# A nanobody against a helix-turn-helix protein

A tryptophan on a helix is the most distinctive residue of this site, which lies on a helix-turn-helix domain-containing protein from Planctomycetia. The binder is a nanobody, numbered sequentially rather than by an antibody scheme. All structures and outcomes here are computed, not measured.

Target: MQSHNANVVPAAAALITVAELANLLGVSVRTVWRKESTGYLPHPVRIGGLVRWRRNEIMQWIEDGCPKPGKQ

Starting binder: DVQLQASGGGSVQAGGSLRLSCVASQNTEDLFVMGWYRQVPGSQRERVALIVGKLKLYAGSVEGRFTISRDNAKNSIYLQMNNLKPEDSAVYYCRADDEDDYWGQGTQVTVSS

A model of the two together, with the target as the first chain:
């Protein structure tokens, strides 16, 4: 049937850490920071000095073909 | 500069299979996004399949029929194309993207009914 794995994945992971993003993409944390520093990734949100990404924005960006966000 | 060499195209009857290969010259560990695009004359190049890190995405028209894969030991990506249809006929290009876009030469796929 539908994998219960979806039920053990917290739906509340709407904001993900750099480590979670690295794991999702299958790359190192260093690679995530490098892509962030060059403006390659969707913009993160900052919460009290913490850096997070919206999971849905990351997934949409991937589905769109990883377009470069451009510099705004 | 990264150079990409696509190969594996050819002519096949509908329902057949082909496997495309794209060999990168160096530094494939640094190629964050790789993928396959296709173009028929007079149309825009369209995305067929992408690999982003470990994630794989497909255009809806090819999902279930095409499989993209990466072999870092050979600096290559592949596109296994099964159950080919005449509308799959196109020139197929491989793409790699990091800070800049890199495109391979095309390889022609022709599917006859």
């Amino acid at each position: 049937m539908q994998s219960h794995n979806a039920n053990v994945v917290p739906a509340a992971a709407a904001l993900i850490t750099v480590a979670e993003l690295a794991n999702l993409l299958g790359v190192s944390v260093r690679t995530v920071w490098r892509k962030e520093s060059t403006g390659y990734l969707p913009h993160p949100v900052r919460i009290g000095g913490l850096v997070r990404w919206r999971r849905n924005e990351i997934m949409q960006w991937i589905e769109d073909g990883c377009p470069k966000p451009g510099k705004q | 500069d990264v150079q990409l060499q696509a190969s594996g195209g050819g002519s096949v009857q509908a329902g057949g299979s082909l496997r495309l290969s794209c060999v990168a010259s160096q530094n494939t560990e640094d190629l964050f996004v790789m993928g396959w695009y296709r173009q028929v004359p007079g149309s825009q190049r369209e995305r067929v399949a992408l690999i982003v890190g470990k994630l794989k995405l497909y255009a809806g028209s090819v999902e279930g029929r095409f499989t993209i894969s990466r072999d870092n030991a050979k600096n290559s990506i592949y596109l296994q194309m099964n159950n080919l249809k005449p509308e799959d006929s196109a020139v197929y290009y491989c793409r790699a993207d990091d800070e800049d876009d890199y495109w391979g030469q095309g390889t022609q796929v022709t599917v006859s009914s």

Initially, binder Phe32 in CDR1 rests against that tryptophan, Trp61, and target Leu25, Lys35 and Tyr40. Each mutant changes the binder and is compared with the reference, the best design so far.

## The base of CDR3

Binder Arg95 only grazes target Gly65. What happens to binding with Arg95Ser?

Result: Predicted binding stays put, and the reference stands. Serine makes no steady contact. Binder Asp97 loses its salt bridge and Glu99 its backbone hydrogen bond to target Lys68, while binder Asp100 pairs with target Lys71, perhaps compensating.

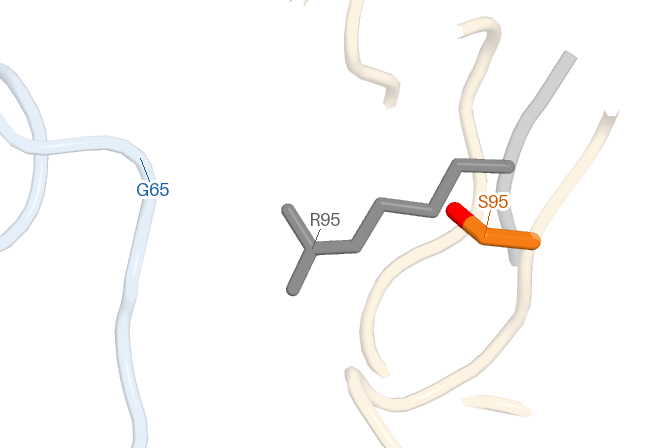
Arg95Ser near target Gly65, with the old side chain gray, the new one orange and target residues blue. Only one of the repeated predictions is pictured each time, with dashes for its possible hydrogen bonds; the text goes by what most predictions agree on, which may be fewer bonds.

True or false: with Arg95Gln at the same lightly touching position, the binder no longer binds as well as the reference.

Result: False; it is predicted to bind about as well, and the change is not kept. Glutamine also lacks a steady contact, suggesting that position 95 contributes little in this design.

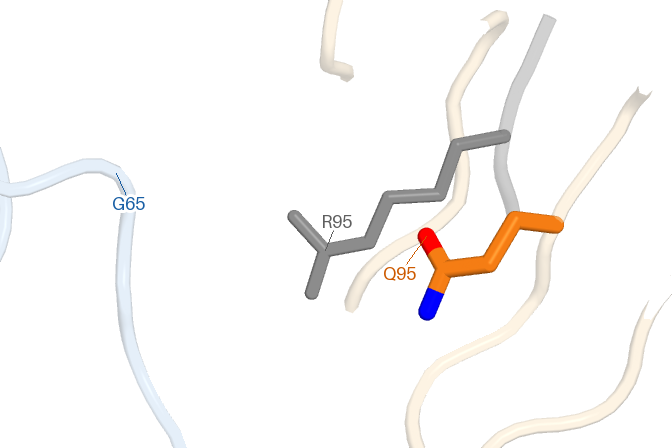
Arg95Gln near target Gly65.

## CDR2 and its surroundings

Binder Lys54 makes a backbone-to-backbone hydrogen bond with target Leu25 and lies against Gly26. How does Lys54Asn stack up?

Result: Roughly level in predicted binding, so lysine stays. A backbone bond need not depend on the side chain, but this mutant's placement is too uncertain to confirm that explanation.

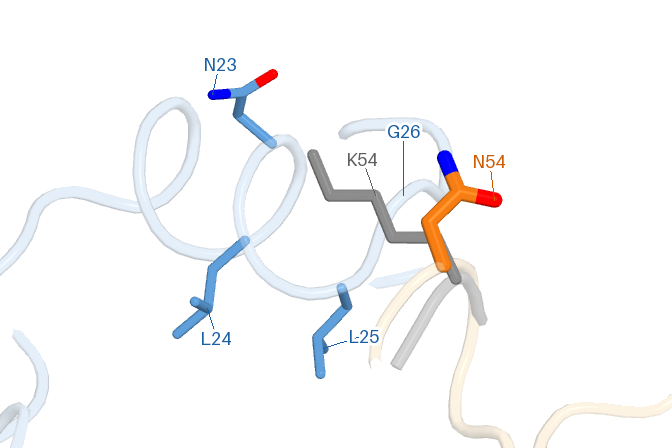
Lys54Asn beside target Asn23, Leu24, Leu25 and Gly26.

Binder Leu55 touches target Ile62, and binder Leu57 touches Ile62 and Glu63. Are Leu55Lys and Leu57Phe together worth making?

Result: Probably, yes. A gain is predicted, and this becomes the reference. Lys55 lies along target Leu24, Leu25 and Gly26, Phe57 covers Ile62, and binder Lys54 gains a backbone bond with Gly26. An aromatic ring plausibly suits the nonpolar isoleucine, but neither change can be credited alone.

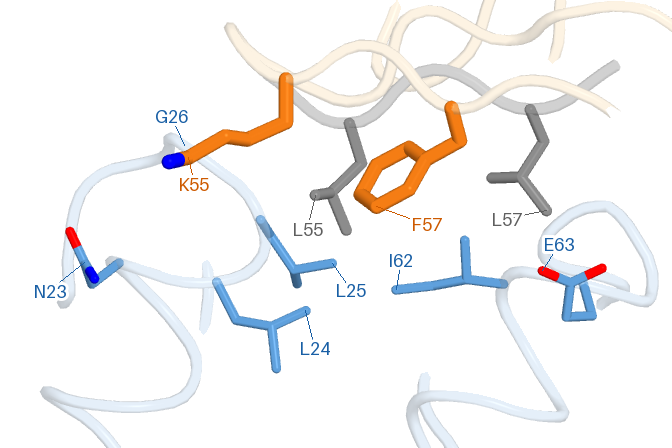
Leu55Lys and Leu57Phe with target Asn23 through Gly26, Ile62 and Glu63.

In the new reference, binder Phe57 rests on target Ile62, and binder Arg95 hydrogen-bonds to the target's Gly65 backbone. What is the expected effect of Phe57Ile with Arg95Tyr?

Result: They are expected to diminish binding, and both are dropped. No reliable pose emerges. The loss could come from removing the ring, the arginine or both.

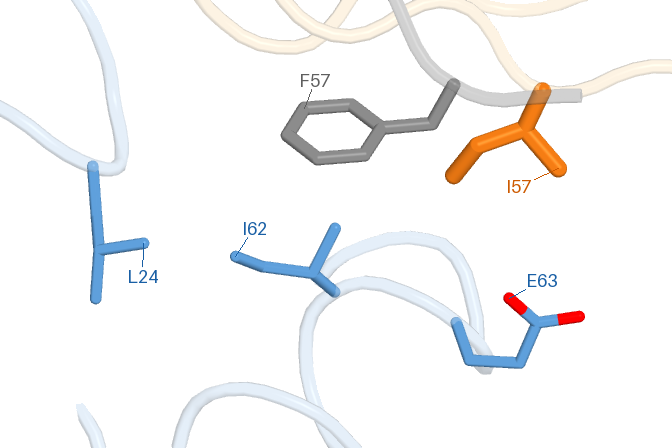
Phe57Ile near target Leu24, Ile62 and Glu63.

Binder Gly53 brushes target Leu25, Gly26 and Val27, where a helix gives way to a loop. How does Gly53Ala fare?

Result: It fares far worse in the prediction and is discarded. Its pose is uncertain, but even a methyl group may crowd this spot, or CDR2 may need a backbone shape that favors glycine.

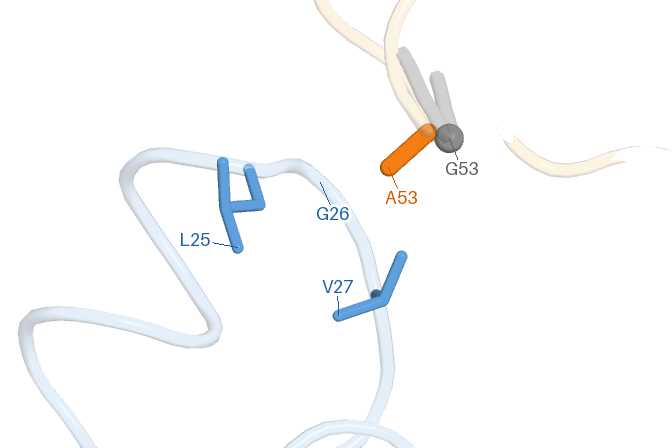
Gly53Ala laid onto the earlier design's pose, beside target Leu25, Gly26 and Val27.

Binder Val52 sits against target Leu25 and Cys66. What happens to binding with Val52Thr?

Result: Predicted binding holds steady, so valine remains. The similarly shaped threonine replaces that packing with a hydrogen bond to the Leu25 backbone, apparently an even trade.

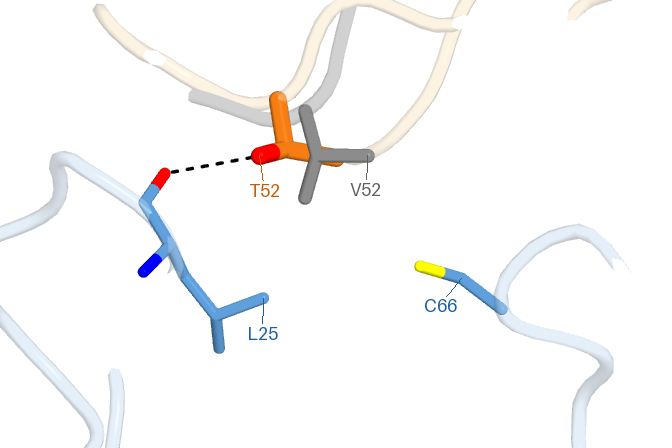
Val52Thr with target Leu25 and Cys66.

## CDR3 and CDR1

Binder Asp97 hydrogen-bonds to target Tyr40 and forms a salt bridge with Lys68. True or false: Asp97Ser no longer binds as well as the reference.

Result: False; it is predicted to bind better and becomes the reference. Serine keeps the Tyr40 bond and gives up the salt bridge. A small neutral hydroxyl may cost less to strip of water than a carboxylate, and it thins out an acidic stretch of CDR3.

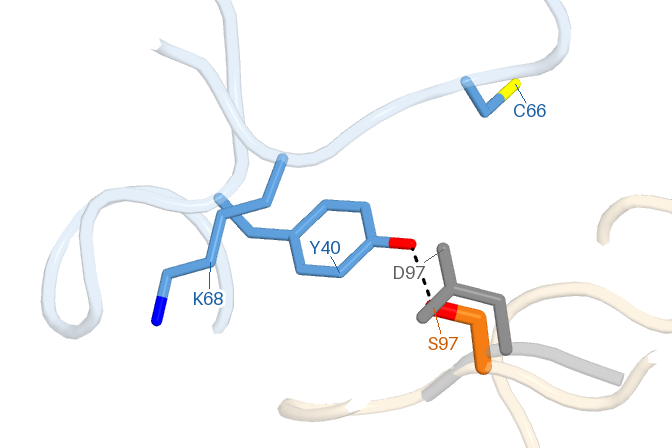
Asp97Ser with target Tyr40, Cys66 and Lys68.

Binder Thr28, in CDR1, has no lasting contact with the target. How does Thr28Ile stack up against the reference?

Result: Ahead of it in predicted binding, so the change is kept. Isoleucine makes no steady contact either. In the binder's framework, however, Tyr37 gains a hydrogen bond to the target's Gly65 backbone, while Arg47 bonds to the Ile62 backbone and leans on Glu63. The effect seems indirect, and the contacts do not reveal its route.

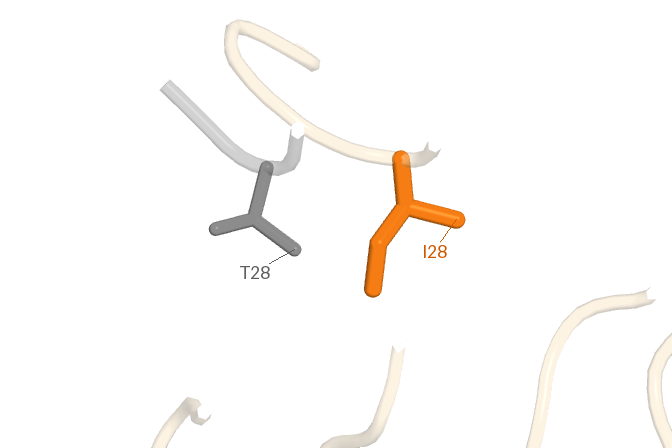
Thr28Ile, with no target residue close enough to be drawn.

Binder Arg95 now hydrogen-bonds to target Tyr40 and the backbones of Gly65 and Cys66. Is Arg95Phe worth making?

Result: Probably not; binding is predicted to fall sharply, and arginine stays. Phenylalanine cannot donate those bonds and finds no steady contact. The earlier tolerance of serine and glutamine probably reflects a design in which the arginine was hardly engaged.

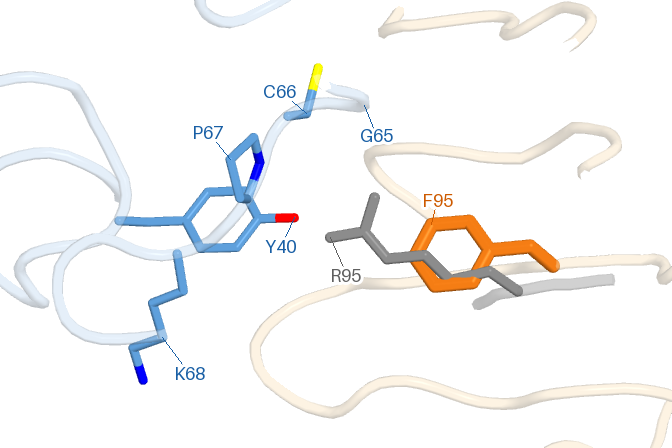
Arg95Phe with target Tyr40 and Gly65 through Lys68.

Binder Glu99 hydrogen-bonds through its backbone to target Lys68. What is the expected effect of Glu99Asp?

Result: It is expected to enhance binding and is carried forward. The shorter side chain keeps the charge, and the backbone bond remains, so the contacts leave the gain unexplained.

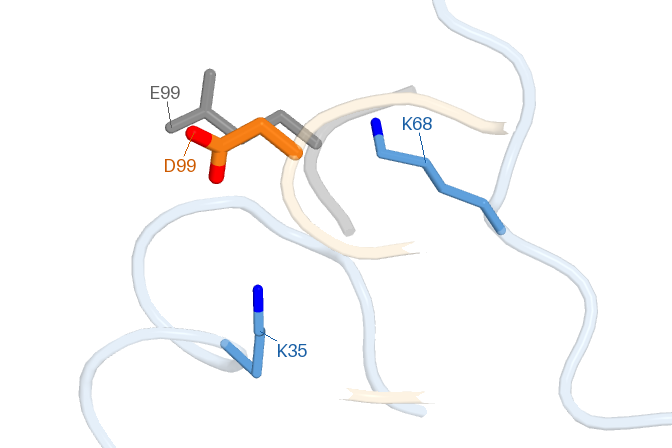
Glu99Asp near target Lys35 and Lys68.

## The nonpolar patches and their edges

Binder Phe57 still rests on target Ile62. How does Phe57Asp fare against the reference?

Result: It is predicted to fare far worse and is dropped. Aspartate still touches Ile62, but probably pays for placing a charge against a nonpolar side chain and near the target's acidic Glu63. Binder Val52 and Lys54 gain contacts, while binder Phe32 loses target Val27, and binder Arg47 loses its Ile62 bond and Gly65 packing.

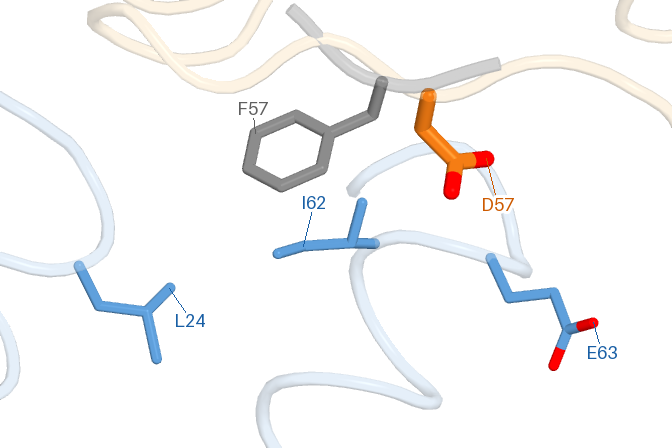
Phe57Asp near target Leu24, Ile62 and Glu63.

Binder Phe32 nestles among target Val27, Thr31, Lys35, Tyr40, Leu41 and Trp61, while binder Phe57 covers Ile62. What happens to binding with Phe32Tyr and Phe57Gln?

Result: Predicted binding decreases greatly, with no dependable pose, and neither change is kept. Both add polar groups to largely nonpolar contacts, so either could be responsible.

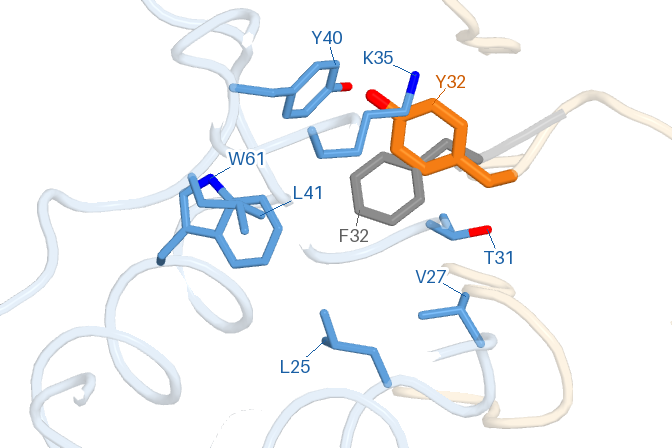
Phe32Tyr laid onto the earlier design's pose, among target Leu25, Val27, Thr31, Lys35, Tyr40, Leu41 and Trp61.

Binder Gly53 still skims target Leu25, Gly26 and Val27. True or false: Gly53Ala, made in the present reference, binds less well.

Result: True, it is predicted to bind much less well, and glycine stays. Alanine skims the same residues, but binder Phe32 loses target Val27 and Leu41, and binder Val33 loses Cys66. The methyl group may disturb how neighboring CDR1 settles.

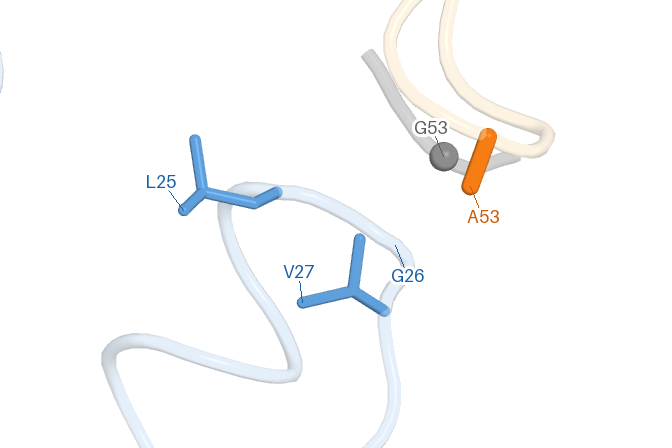
Gly53Ala beside target Leu25, Gly26 and Val27.

Binder Lys55 lies along target Leu24, Leu25 and Gly26, and binder Ser97 bonds to Tyr40. How do Lys55Leu and Ser97Asp, both starting residues, stack up together?

Result: Far behind the reference in the prediction, and both are discarded. The pose is unreliable. The loss agrees with the earlier preference for serine at 97, but the share due to leucine cannot be separated.

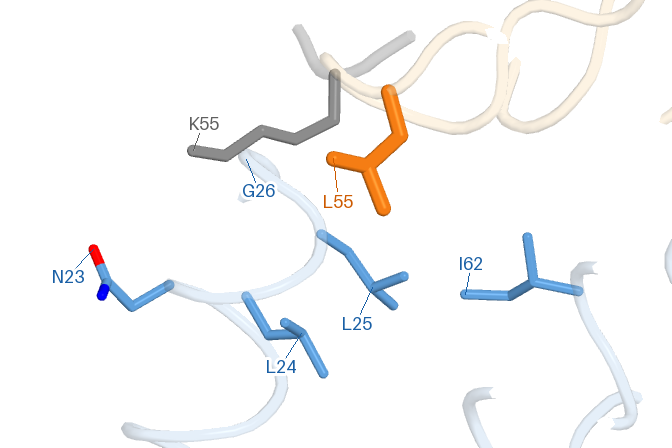
Lys55Leu near target Asn23 through Gly26 and Ile62.

Binder Met34, in CDR1, makes no steady target contact, and binder Lys55 still lies along target Leu24 through Gly26. Are Met34Leu and Lys55Ser worth making?

Result: Probably, yes. A gain is predicted, and the pair enters the reference. Ser55 hydrogen-bonds to the backbones of Leu24 and Gly26 while touching Leu25, plausibly a good fit for exposed backbone at a helix end. Leu34 has no steady target contact but could help from within the binder, so the credit remains with the pair.

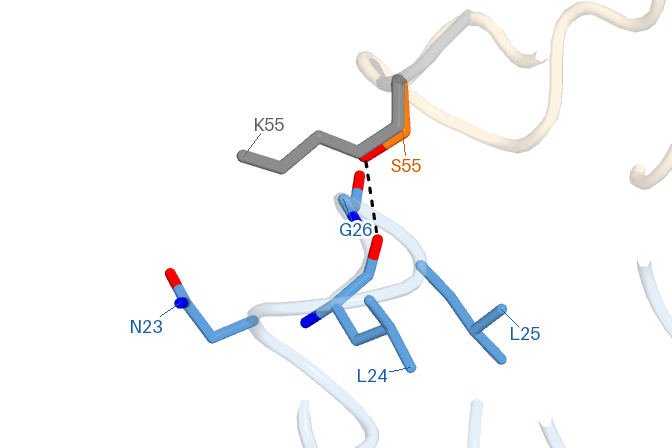
Lys55Ser with target Asn23, Leu24, Leu25 and Gly26.

## The acidic stretch of CDR3

Binder Asp98 forms a salt bridge with target Lys35. What is the expected effect of Asp98Glu?

Result: It is expected to diminish binding greatly and is dropped. Glutamate pairs with both target Arg34 and Lys35 and adds a backbone hydrogen bond to Lys35. Yet binder Phe32 loses target Leu41, Leu50 loses Cys66, and Arg95 loses its Tyr40 bond. The longer reach may pull more valuable contacts out of place.

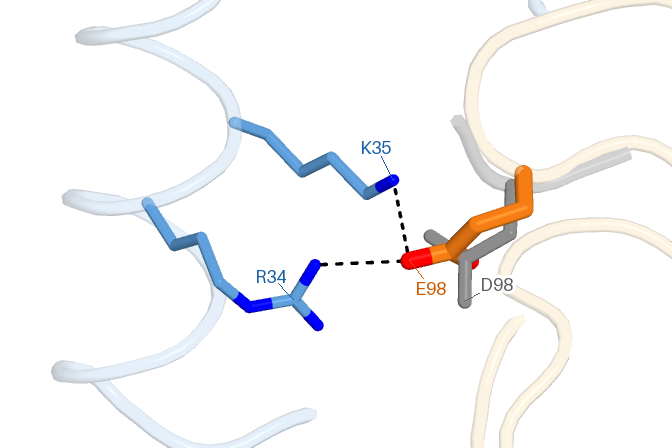
Asp98Glu with target Arg34 and Lys35.

Binder Asp100 scarcely reaches target Lys68. How does Asp100Trp fare?

Result: It fares about equally in the prediction, so aspartate stays. Tryptophan hardly touches Lys68 either, although binder Asp98 gains a backbone hydrogen bond to it. This position seems too peripheral for bulk or charge to matter much.

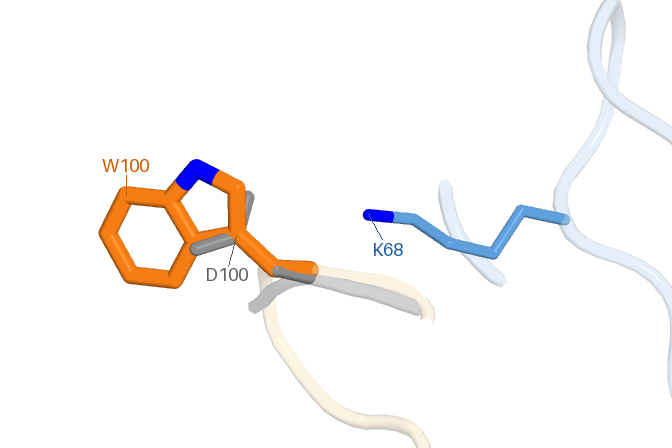
Asp100Trp near target Lys68.

## What the target wants

The best design is the reference established by Met34Leu and Lys55Ser. It differs from the start by Thr28Ile, Met34Leu, Leu55Ser, Leu57Phe, Asp97Ser and Glu99Asp. Its predicted binding is far better, and its interface is modelled with confidence.

Final binder: DVQLQASGGGSVQAGGSLRLSCVASQNIEDLFVLGWYRQVPGSQRERVALIVGKSKFYAGSVEGRFTISRDNAKNSIYLQMNNLKPEDSAVYYCRASDDDDYWGQGTQVTVSS

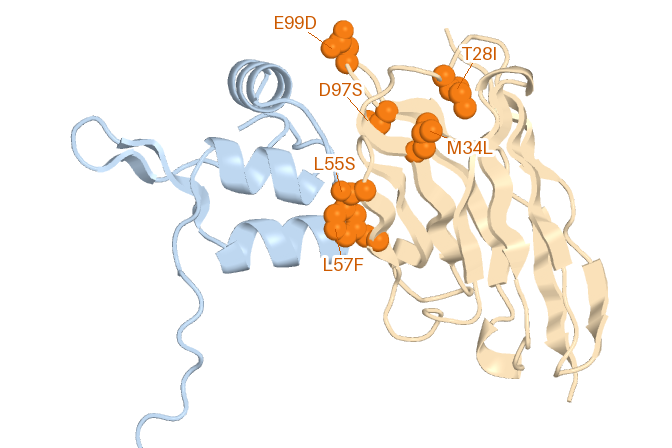
The whole final complex, with the target pale blue, the binder pale orange and side chains that differ from the start as orange spheres.

The predictions favor nonpolar cover for the target's nonpolar patches: binder Phe32 against Trp61 and its neighbors, and binder Phe57 on Ile62. Position 32 was never changed alone, so its support comes mainly from its contacts. At the end of the target's Leu25 helix, they favor glycine at binder position 53, a backbone bond from 54 and, tentatively, serine at 55.

Along target Ile62 through Cys66, the models favor hydrogen-bond donors to the backbone: binder Tyr37, Arg47 and Arg95. In CDR3 they prefer a small hydroxyl at 97 for target Tyr40, and short acids at 98 and 99, near target Lys35 and Lys68. Binder Ile28 seems to help indirectly, while 52 tolerates threonine and 100 tolerates tryptophan.

The predictions argue against alanine at binder position 53, an acid at 57, an aromatic ring replacing an engaged Arg95, and a longer acid at 98. They also give no reason to collect salt bridges for their own sake: the mutant at 97 improves while losing one, and the mutant at 98 declines while gaining one.